Tuning an antibody against an actinomycete carrier domain

The target was a carrier domain-containing protein from Actinomycetes, possibly just one domain of it: MTSSTRQSAEELLDLLTTEFGATEGSTAETPFDMMEFDSLVLVEVAVELSRRFGTEVPHEEVQEAGNVTGTVELLKSKGVAV

The starting binder was an antibody Fv: VH: QVQLVQSGAEVKKPGSSVKVSCKASGGTSSRYAVSWVRQAPGQGLEWMGWIVPIAGTTNYAQKFQGRVIITADESSNTAYMELNSLKSEDTAVYYCAKRPHYSDPSEGEEGGRVLRIWGQGTMVTVSS VL: DIVLTQTPLSLPVSLGDQASISCRSSQSLVGSSGNTYLHWYLQKPGQSPKLLIYKVSNRFSGVPDRFSGSGSGTDFTLKISRVEAEDLGVYFCSQDLRPDNITFGAGTKLELK

The predicted pose of the binder on its target:
């Protein structure tokens, strides 16, 4: 994980904690299901990411990304400056 | 506080369809999931499916797959449940319900991801 | 589907009695987080269900402390230490371990003798 990716992952984790209630003690590497993020929460997360970053973020891709770190890499792959 | 207000009672004949509406008012998170749950007279509750309105993503309980269509109009904060090929066994009160969104104070944060916000229910009677 | 079995289905009481309602799950309700996704609702006549207890033992806001939940894995209990008239109605357990497989118990009617 690059320094830029680590910074973005910390910011995205903070978003998920404040907006979606990721469980206490979660890190950027914590799998989403361990954050209490079931598949329905991930649909809602994908909607919020699409809104915030102005790009389509399908929930299937967020689910495949698996955690915050993977989601940062997904956003970068879509041209988002994270 | 957010409220879910449903359309009025309906009497239907077997083989027909019903479409029940559920409008969110007083809330700001109509973009998030709405579930439909039914309760036959004197019986327990059955989850039917959910929709995430802005994405259009749905998930249906296996029992209702192929008969239920859940839709939403995000601009009017309204979700719909259509049940086709009605039988007398479909006589029930139909509820919309939602899990409160974590950060939306108009929905409350306590209780997490539990169906806590319920509409008043819509009685659908199927009889010949 | 995960089956929730409630016992008893009818529980006649006098006001002031202790009441105990059991809910058993066909599968463990413990998720990857370590939380257990078993909840209790009360439905009074003519009303929608109301949340009482979430994740086994957490009382929802405004729920009196005479209500307590306990259990683990597959076996759960709701207790009312001293039944009051406002407590009469039908109690449901519910599980939402996965959002595409939400299920409910058949209900326990708490009613006066």
């Amino acid at each position: 994980m690059t320094s830029s990716t680590r910074q973005s992952a910390e910011e995205l984790l903070d978003l998920l904690t404040t907006e979606f209630g990721a469980t206490e003690g979660s890190t950027a590497e914590t799998p989403f299901d361990m954050m209490e993020f079931d598949s329905l929460v991930l649909v809602e997360v994908a909607v919020e990411l699409s809104r915030r970053f102005g790009t389509e973020v399908p929930h299937e891709e967020v689910q495949e990304a698996g955690n915050v770190t993977g989601t940062v890499e997904l956003l970068k792959s879509k041209g988002v400056a994270v | 506080q957010v409220q879910l207000v449903q359309s009025g009672a309906e009497v239907k004949k077997p083989g027909s369809s019903v479409k029940v509406s559920c409008k969110a008012s007083g809330g700001t998170s109509s973009r998030y999931a709405v579930s439909w749950v039914r309760q036959a007279p004197g019986q327990g509750l059955e989850w039917m499916g959910w929709i995430v309105p802005i994405a259009g993503t749905t998930n249906y309980a296996q029992k209702f797959q192929g008969r239920v269509i859940i839709t939403a109009d995000e601009s009017s904060n309204t979700a719909y449940m259509e049940l086709n090929s009605l039988k007398s066994e479909d006589t029930a009160v139909y509820y919309c319900a939602k899990r409160p969104h974590y950060s939306d104070p108009s929905e409350g944060e306590e209780g997490g991801r539990v169906l806590r916000i319920w509409g008043q229910g819509t009685m659908v009677t199927v009889s010949s | 589907d995960i089956v929730l079995t409630q016992t008893p289905l009818s529980l006649p009481v006098s006001l002031g009695d202790q009441a105990s309602i059991s809910c058993r799950s066909s599968q463990s309700l413990v998720g990857s987080s370590g939380n257990t996704y078993l909840h209790w609702y009360l439905q009074k006549p003519g009303q929608s269900p109301k949340l009482l207890i979430y994740k086994v033992s957490n009382r929802f806001s405004g729920v009196p402390d005479r209500f307590s939940g306990s259990g683990s894995g597959t076996d759960f209990t709701l207790k009312i230490s001293r039944v009051e008239a406002e407590d009469l109605g039908v109690y449901f357990c519910s599980q939402d371990l996965r959002p595409d497989n939400i299920t409910f118990g058949a209900g326990t009617k708490l009613e006066l003798k």

Antibody residues are marked HC (heavy chain) or LC (light chain) and numbered sequentially along each chain. Unmarked residues belong to the target.

The site was largely helical, mixing acidic residues such as E19, E36, D38, E44 and E48 with hydrophobic ones such as F20, L40, V43 and V47. At the start, CDR-H1 met L40, E44 and E48, while HC W50 and HC V52 in CDR-H2 covered L40, V43 and V47. In CDR-H3, HC Y102 lay along T18 to G21 and HC R113 formed a salt bridge with E36.

Nothing here was measured: the structures were predicted, and every outcome was inferred from them. Each mutant was compared with its parent sequence, the best design up to that point.

Mutant 1. Changing V to I at HC position 52 gave a poorer predicted binder. The valine, in CDR-H2, had rested against V47, and with isoleucine the antibody could not be placed reliably on the target. Isoleucine is just as hydrophobic but slightly larger, so space may be limited here. The valine stayed.

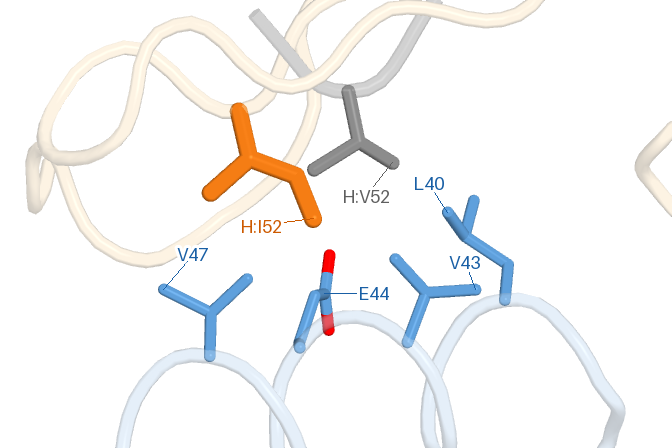
V to I at HC position 52 beside L40, V43, E44 and V47, with the old side chain gray, the new one orange and target residues blue. Here and below, any dashes link polar atoms that lie close in one sampled model; a bond that most other predictions lack is treated as absent in the text.

Mutant 2. Y to S at HC position 32, together with R to S at HC position 99, was predicted to weaken binding. The CDR-H1 tyrosine had leaned on E44, and the CDR-H3 arginine had grazed V41. No dependable complex emerged, and the pair was dropped. Lost bulk or lost positive charge near an acidic surface could be responsible.

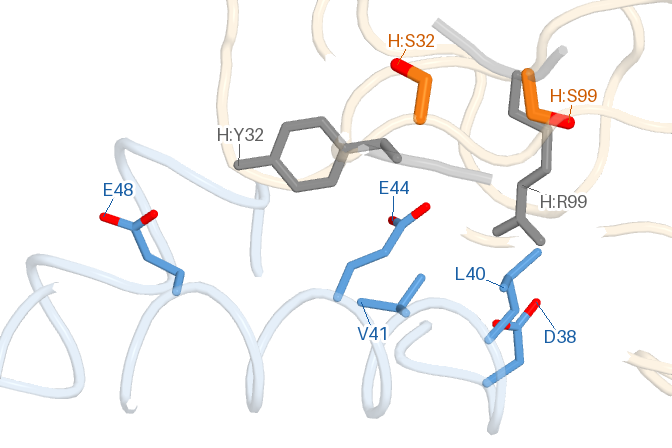
Y to S at HC position 32 and R to S at HC position 99, overlaid on the parent pose near D38, V41 and E44.

Mutant 3. With A to L at HC position 33, the modelled interface deteriorated sharply. This CDR-H1 alanine had touched L40 while its backbone hydrogen-bonded to E44. Such a close approach probably leaves little room for leucine, although the mutant's placement was too uncertain to show a clash. Alanine was retained.

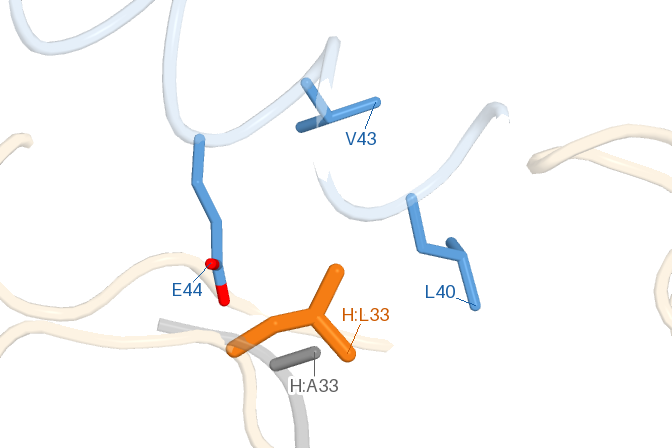
A to L at HC position 33, with L40, V43 and E44.

Mutant 4. Combining Y to H at HC position 32 with A to S at HC position 55 produced a much poorer predicted binder, which was set aside. The tyrosine had contacted E44, and the CDR-H2 alanine had only brushed V47. Both replacements were more polar, but without a trustworthy bound structure the cause remained unclear.

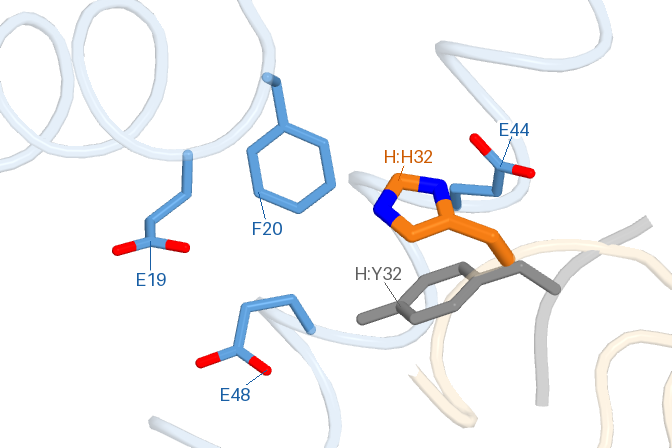
Y to H at HC position 32, with E19, F20, E44 and E48.

Mutant 5. R to P at HC position 99 and Y to M at HC position 102 were predicted to weaken binding greatly. The arginine had made marginal contact with V41, while the tyrosine had spanned T18, E19, F20 and G21. The mutant found no convincing position and was discarded. Proline may have distorted CDR-H3, or methionine may have substituted poorly for a flat ring.

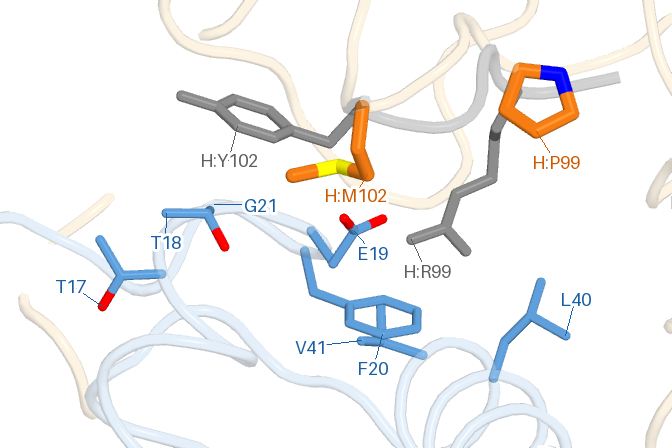
R to P at HC position 99 and Y to M at HC position 102, overlaid on the parent pose near T18 to G21 and V41.

Mutant 6. After V to M at HC position 52 and P to K at LC position 99, the modelled interface deteriorated severely. The valine had sat against V47, and the CDR-L3 proline had skimmed S39. The new contacts could not be established. Crowding at HC position 52 would fit the isoleucine result, but the mutations' effects could not be separated, and neither was kept.

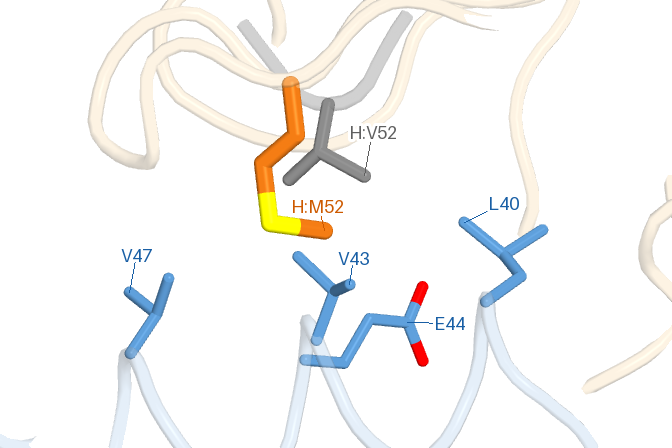
V to M at HC position 52, with L40, V43, E44 and V47.

Mutant 7. T to S at HC position 57, paired with S to L at HC position 103, made a far poorer predicted binder. The CDR-H2 threonine had no consistent target contact, and the CDR-H3 serine only just reached T18. These sparse contacts did not explain why the mutant lacked a reliable binding mode. The parent sequence stood.

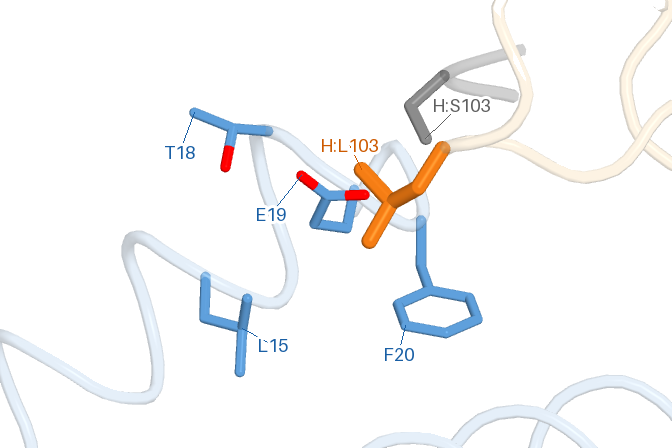
S to L at HC position 103, overlaid on the parent pose near L15, T18, E19 and F20.

Mutant 8. The mutation Y to F at LC position 37 was predicted to strengthen binding. The CDR-L1 tyrosine had made no lasting contact, whereas phenylalanine settled against E36. Removing the hydroxyl may have let the ring approach the carbon portion of the glutamate side chain. This became the parent sequence.

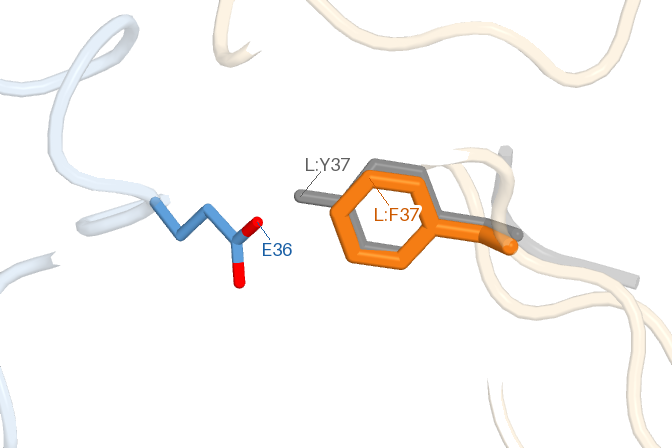
Y to F at LC position 37, with E36.

Mutant 9. Y to K at HC position 32 plus Y to E at HC position 102 left predicted binding about the same. Lysine preserved the old contacts with F20 and E44 and added a hydrogen bond to the E19 backbone. Glutamate still touched E19 but gave up F20 and G21, and HC R113 lost contact with V41. Gains and losses may have cancelled, and the pair was not adopted.

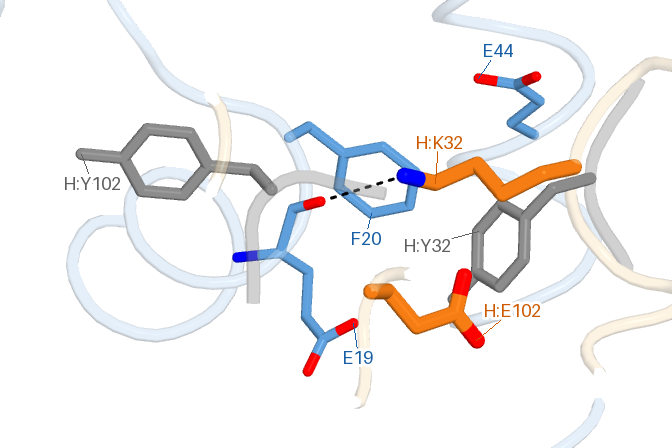
Y to K at HC position 32 and Y to E at HC position 102 near E19, F20 and E44, with the parent overlaid on the new pose.

Mutant 10. Y to K at HC position 32 plus E to F at HC position 107 yielded a better predicted binder. Where tyrosine had touched F20 and E44, lysine lay along E44 and formed a salt bridge with it. The CDR-H3 glutamate had lacked a stable partner, but phenylalanine covered E19, F20 and G21, a stretch where glycine leaves room for a ring. HC Y102 gave up F20 and G21, HC S103 left E19, and HC R113 gained contact with D38. Both mutations plausibly suited the acidic surface, and they were carried forward together.

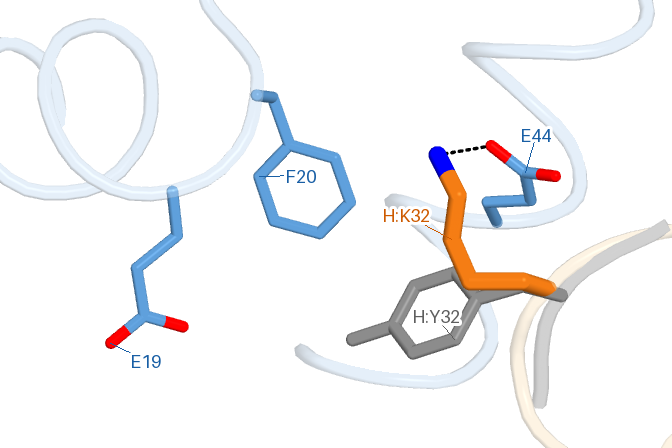
Y to K at HC position 32, with E19, F20 and E44.

Mutant 11. With V to R at HC position 52 and F to Y at HC position 107, predicted binding weakened dramatically. In the parent sequence, the valine now touched V43 and the phenylalanine covered E19 to G21. The mutant could not be positioned with any certainty and was rejected. A long, charged arginine seems ill suited to the hydrophobic patch, though the added hydroxyl may also have mattered.

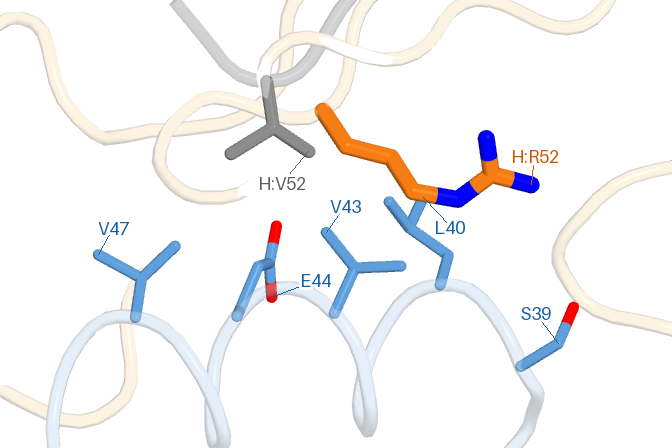
V to R at HC position 52, overlaid on the parent pose near L40, V43, E44 and V47.

Mutant 12. Changing Y to S at HC position 102 made little difference to predicted binding. By now the tyrosine touched only E19, and serine maintained that contact while adding a hydrogen bond. The ring was apparently dispensable once HC F107 covered the neighbouring residues. The parent sequence kept its tyrosine.

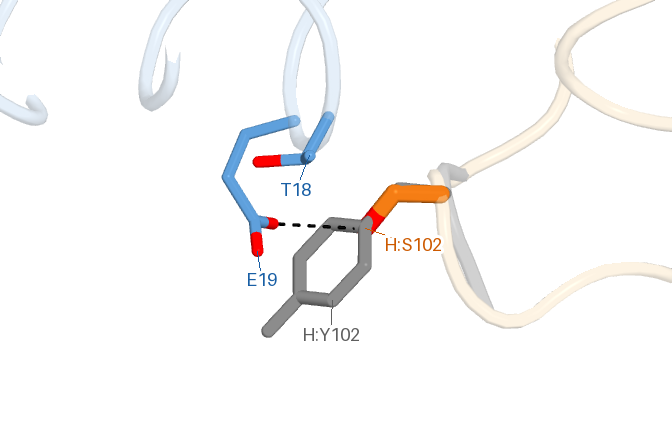
Y to S at HC position 102, with T18 and E19.

Mutant 13. F to H at HC position 107 resulted in a poorer predicted binder. Histidine hydrogen-bonded to the E19 backbone but lost the phenylalanine's close fit over E19, F20 and G21. Broad contact from a nonpolar ring seemed to be worth more here than the hydrogen bond, and phenylalanine remained.

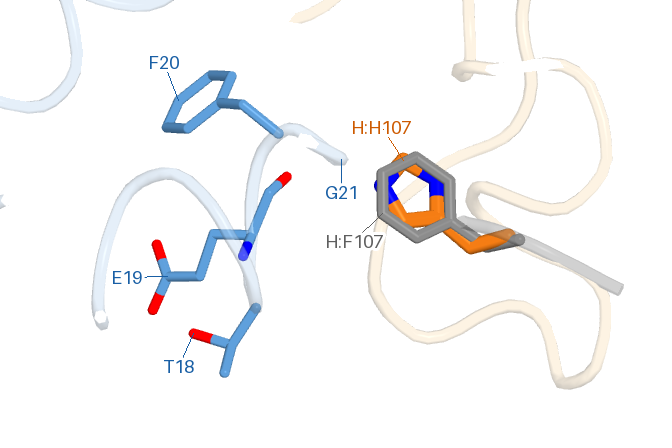
F to H at HC position 107, with T18, E19, F20 and G21.

Mutant 14. When S to K at LC position 32 was combined with S to D at LC position 33, the modelled interface deteriorated greatly. These CDR-L1 serines had hydrogen-bonded to D33 and E36, respectively, and both had touched M34. Lysine made a salt bridge with D33 but lost M34. Aspartate kept M34 but replaced the hydrogen bond to E36 with a like charge close by. That repulsion is a plausible cause, though it was not tested alone. Both serines stayed.

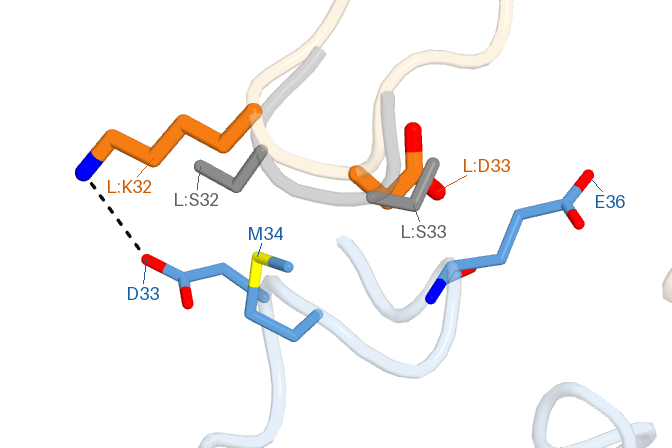
S to K at LC position 32 and S to D at LC position 33, with D33, M34 and E36.

Mutant 15. With P to R at LC position 99, the modelled interface improved. Arginine retained the proline's contacts with D38 and L40, added a salt bridge and a backbone hydrogen bond to D38, and hydrogen-bonded to the E36 backbone. Meanwhile, HC R99 moved its salt bridge from D38 to E44, and HC R113 moved from D38 to E36. Giving each arginine its own acidic partner may explain the gain. The mutation joined the parent sequence.

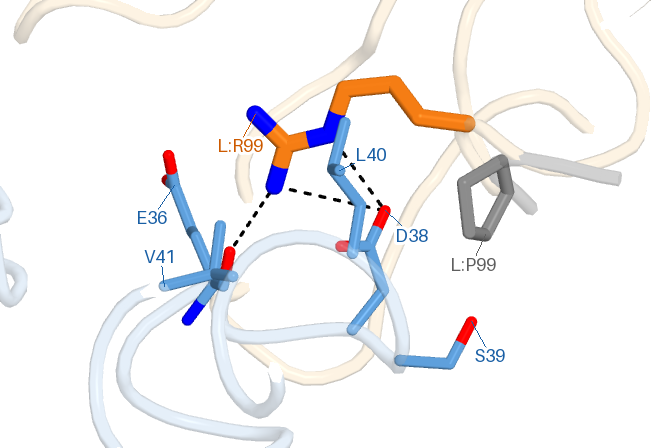
P to R at LC position 99, with E36, D38, S39, L40 and V41.

Mutant 16. R to N at HC position 113 was predicted to weaken binding. The shorter, neutral asparagine lost the salt bridge with E36 and only grazed F20. HC F107 also slipped off F20 and G21, and LC R99 lost its hydrogen bond to the E36 backbone. HC R113, which was kept, may therefore help hold its neighbours in place.

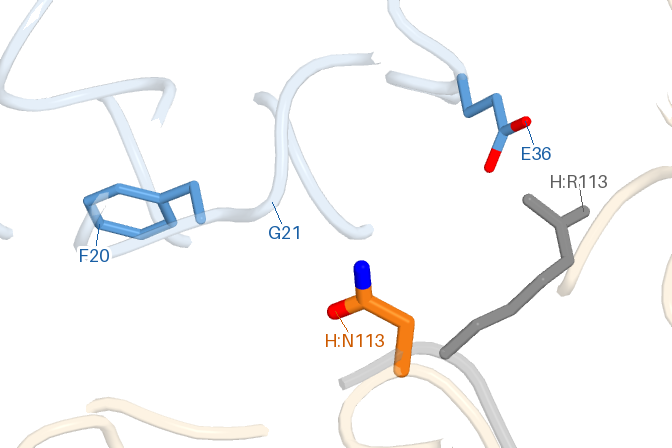
R to N at HC position 113, with F20, G21 and E36.

Mutant 17. Pairing R to I at HC position 113 with R to A at LC position 99 gave a much poorer predicted binder. The arginines' salt bridges to E36 and D38 disappeared. Isoleucine scarcely reached D38, while alanine touched S39 and L40 and made a backbone hydrogen bond to S39. The antibody also shifted, with HC V52 moving from V43 to V47 and HC R31 pairing with E19. The new contacts apparently could not make up for the lost charge pairs, and both arginines were retained.

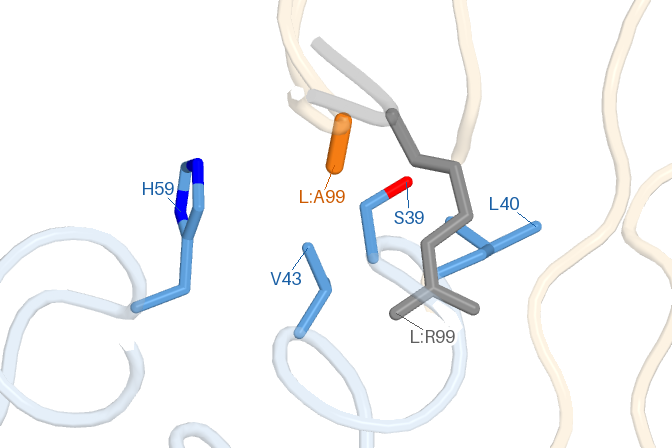
R to A at LC position 99 near S39, L40, V43 and H59, with the parent overlaid on the new pose.

The best design overall was mutant 15, a far better predicted binder than the starting antibody. It carried Y to K at HC position 32, E to F at HC position 107, Y to F at LC position 37 and P to R at LC position 99.

Its sequence was: VH: QVQLVQSGAEVKKPGSSVKVSCKASGGTSSRKAVSWVRQAPGQGLEWMGWIVPIAGTTNYAQKFQGRVIITADESSNTAYMELNSLKSEDTAVYYCAKRPHYSDPSFGEEGGRVLRIWGQGTMVTVSS VL: DIVLTQTPLSLPVSLGDQASISCRSSQSLVGSSGNTFLHWYLQKPGQSPKLLIYKVSNRFSGVPDRFSGSGSGTDFTLKISRVEAEDLGVYFCSQDLRRDNITFGAGTKLELK

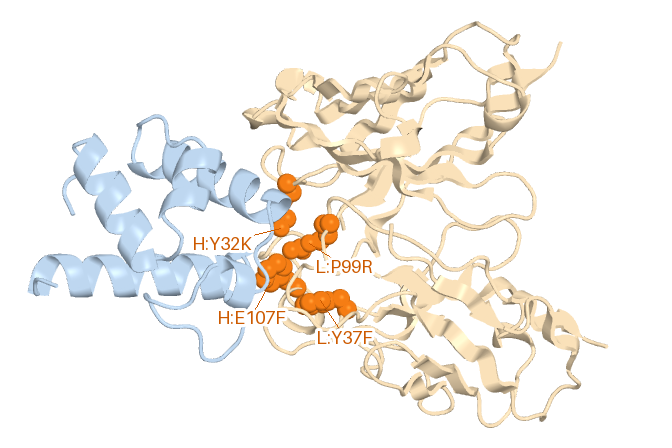
The final complex, with the target pale blue, the antibody pale orange and side chains that differ from the start as orange spheres.

Against this target, the predictions favor long, positively charged side chains matched to the acidic residues. In the final model, HC R31 paired with E48, HC K32 and HC R99 with E44, LC R99 with D38, and HC R113 and LC K55 with E36. Around D33 and E36, they favor small, neutral hydrogen-bonding residues such as LC S32 and LC S33, with phenylalanine at LC position 37.

Over L40, V43 and V47, the predictions favor a close, mostly hydrophobic fit, with compact HC A33 and HC V52 alongside HC W50 and HC I54. Across E19 to G21, they favor a nonpolar ring at HC position 107, after which HC position 102 can accept a small polar residue.

The changes they disfavor are larger side chains at HC positions 33 and 52, a more polar ring at HC position 107, loss of the arginines facing E36 and D38, and probably an acidic residue next to E36.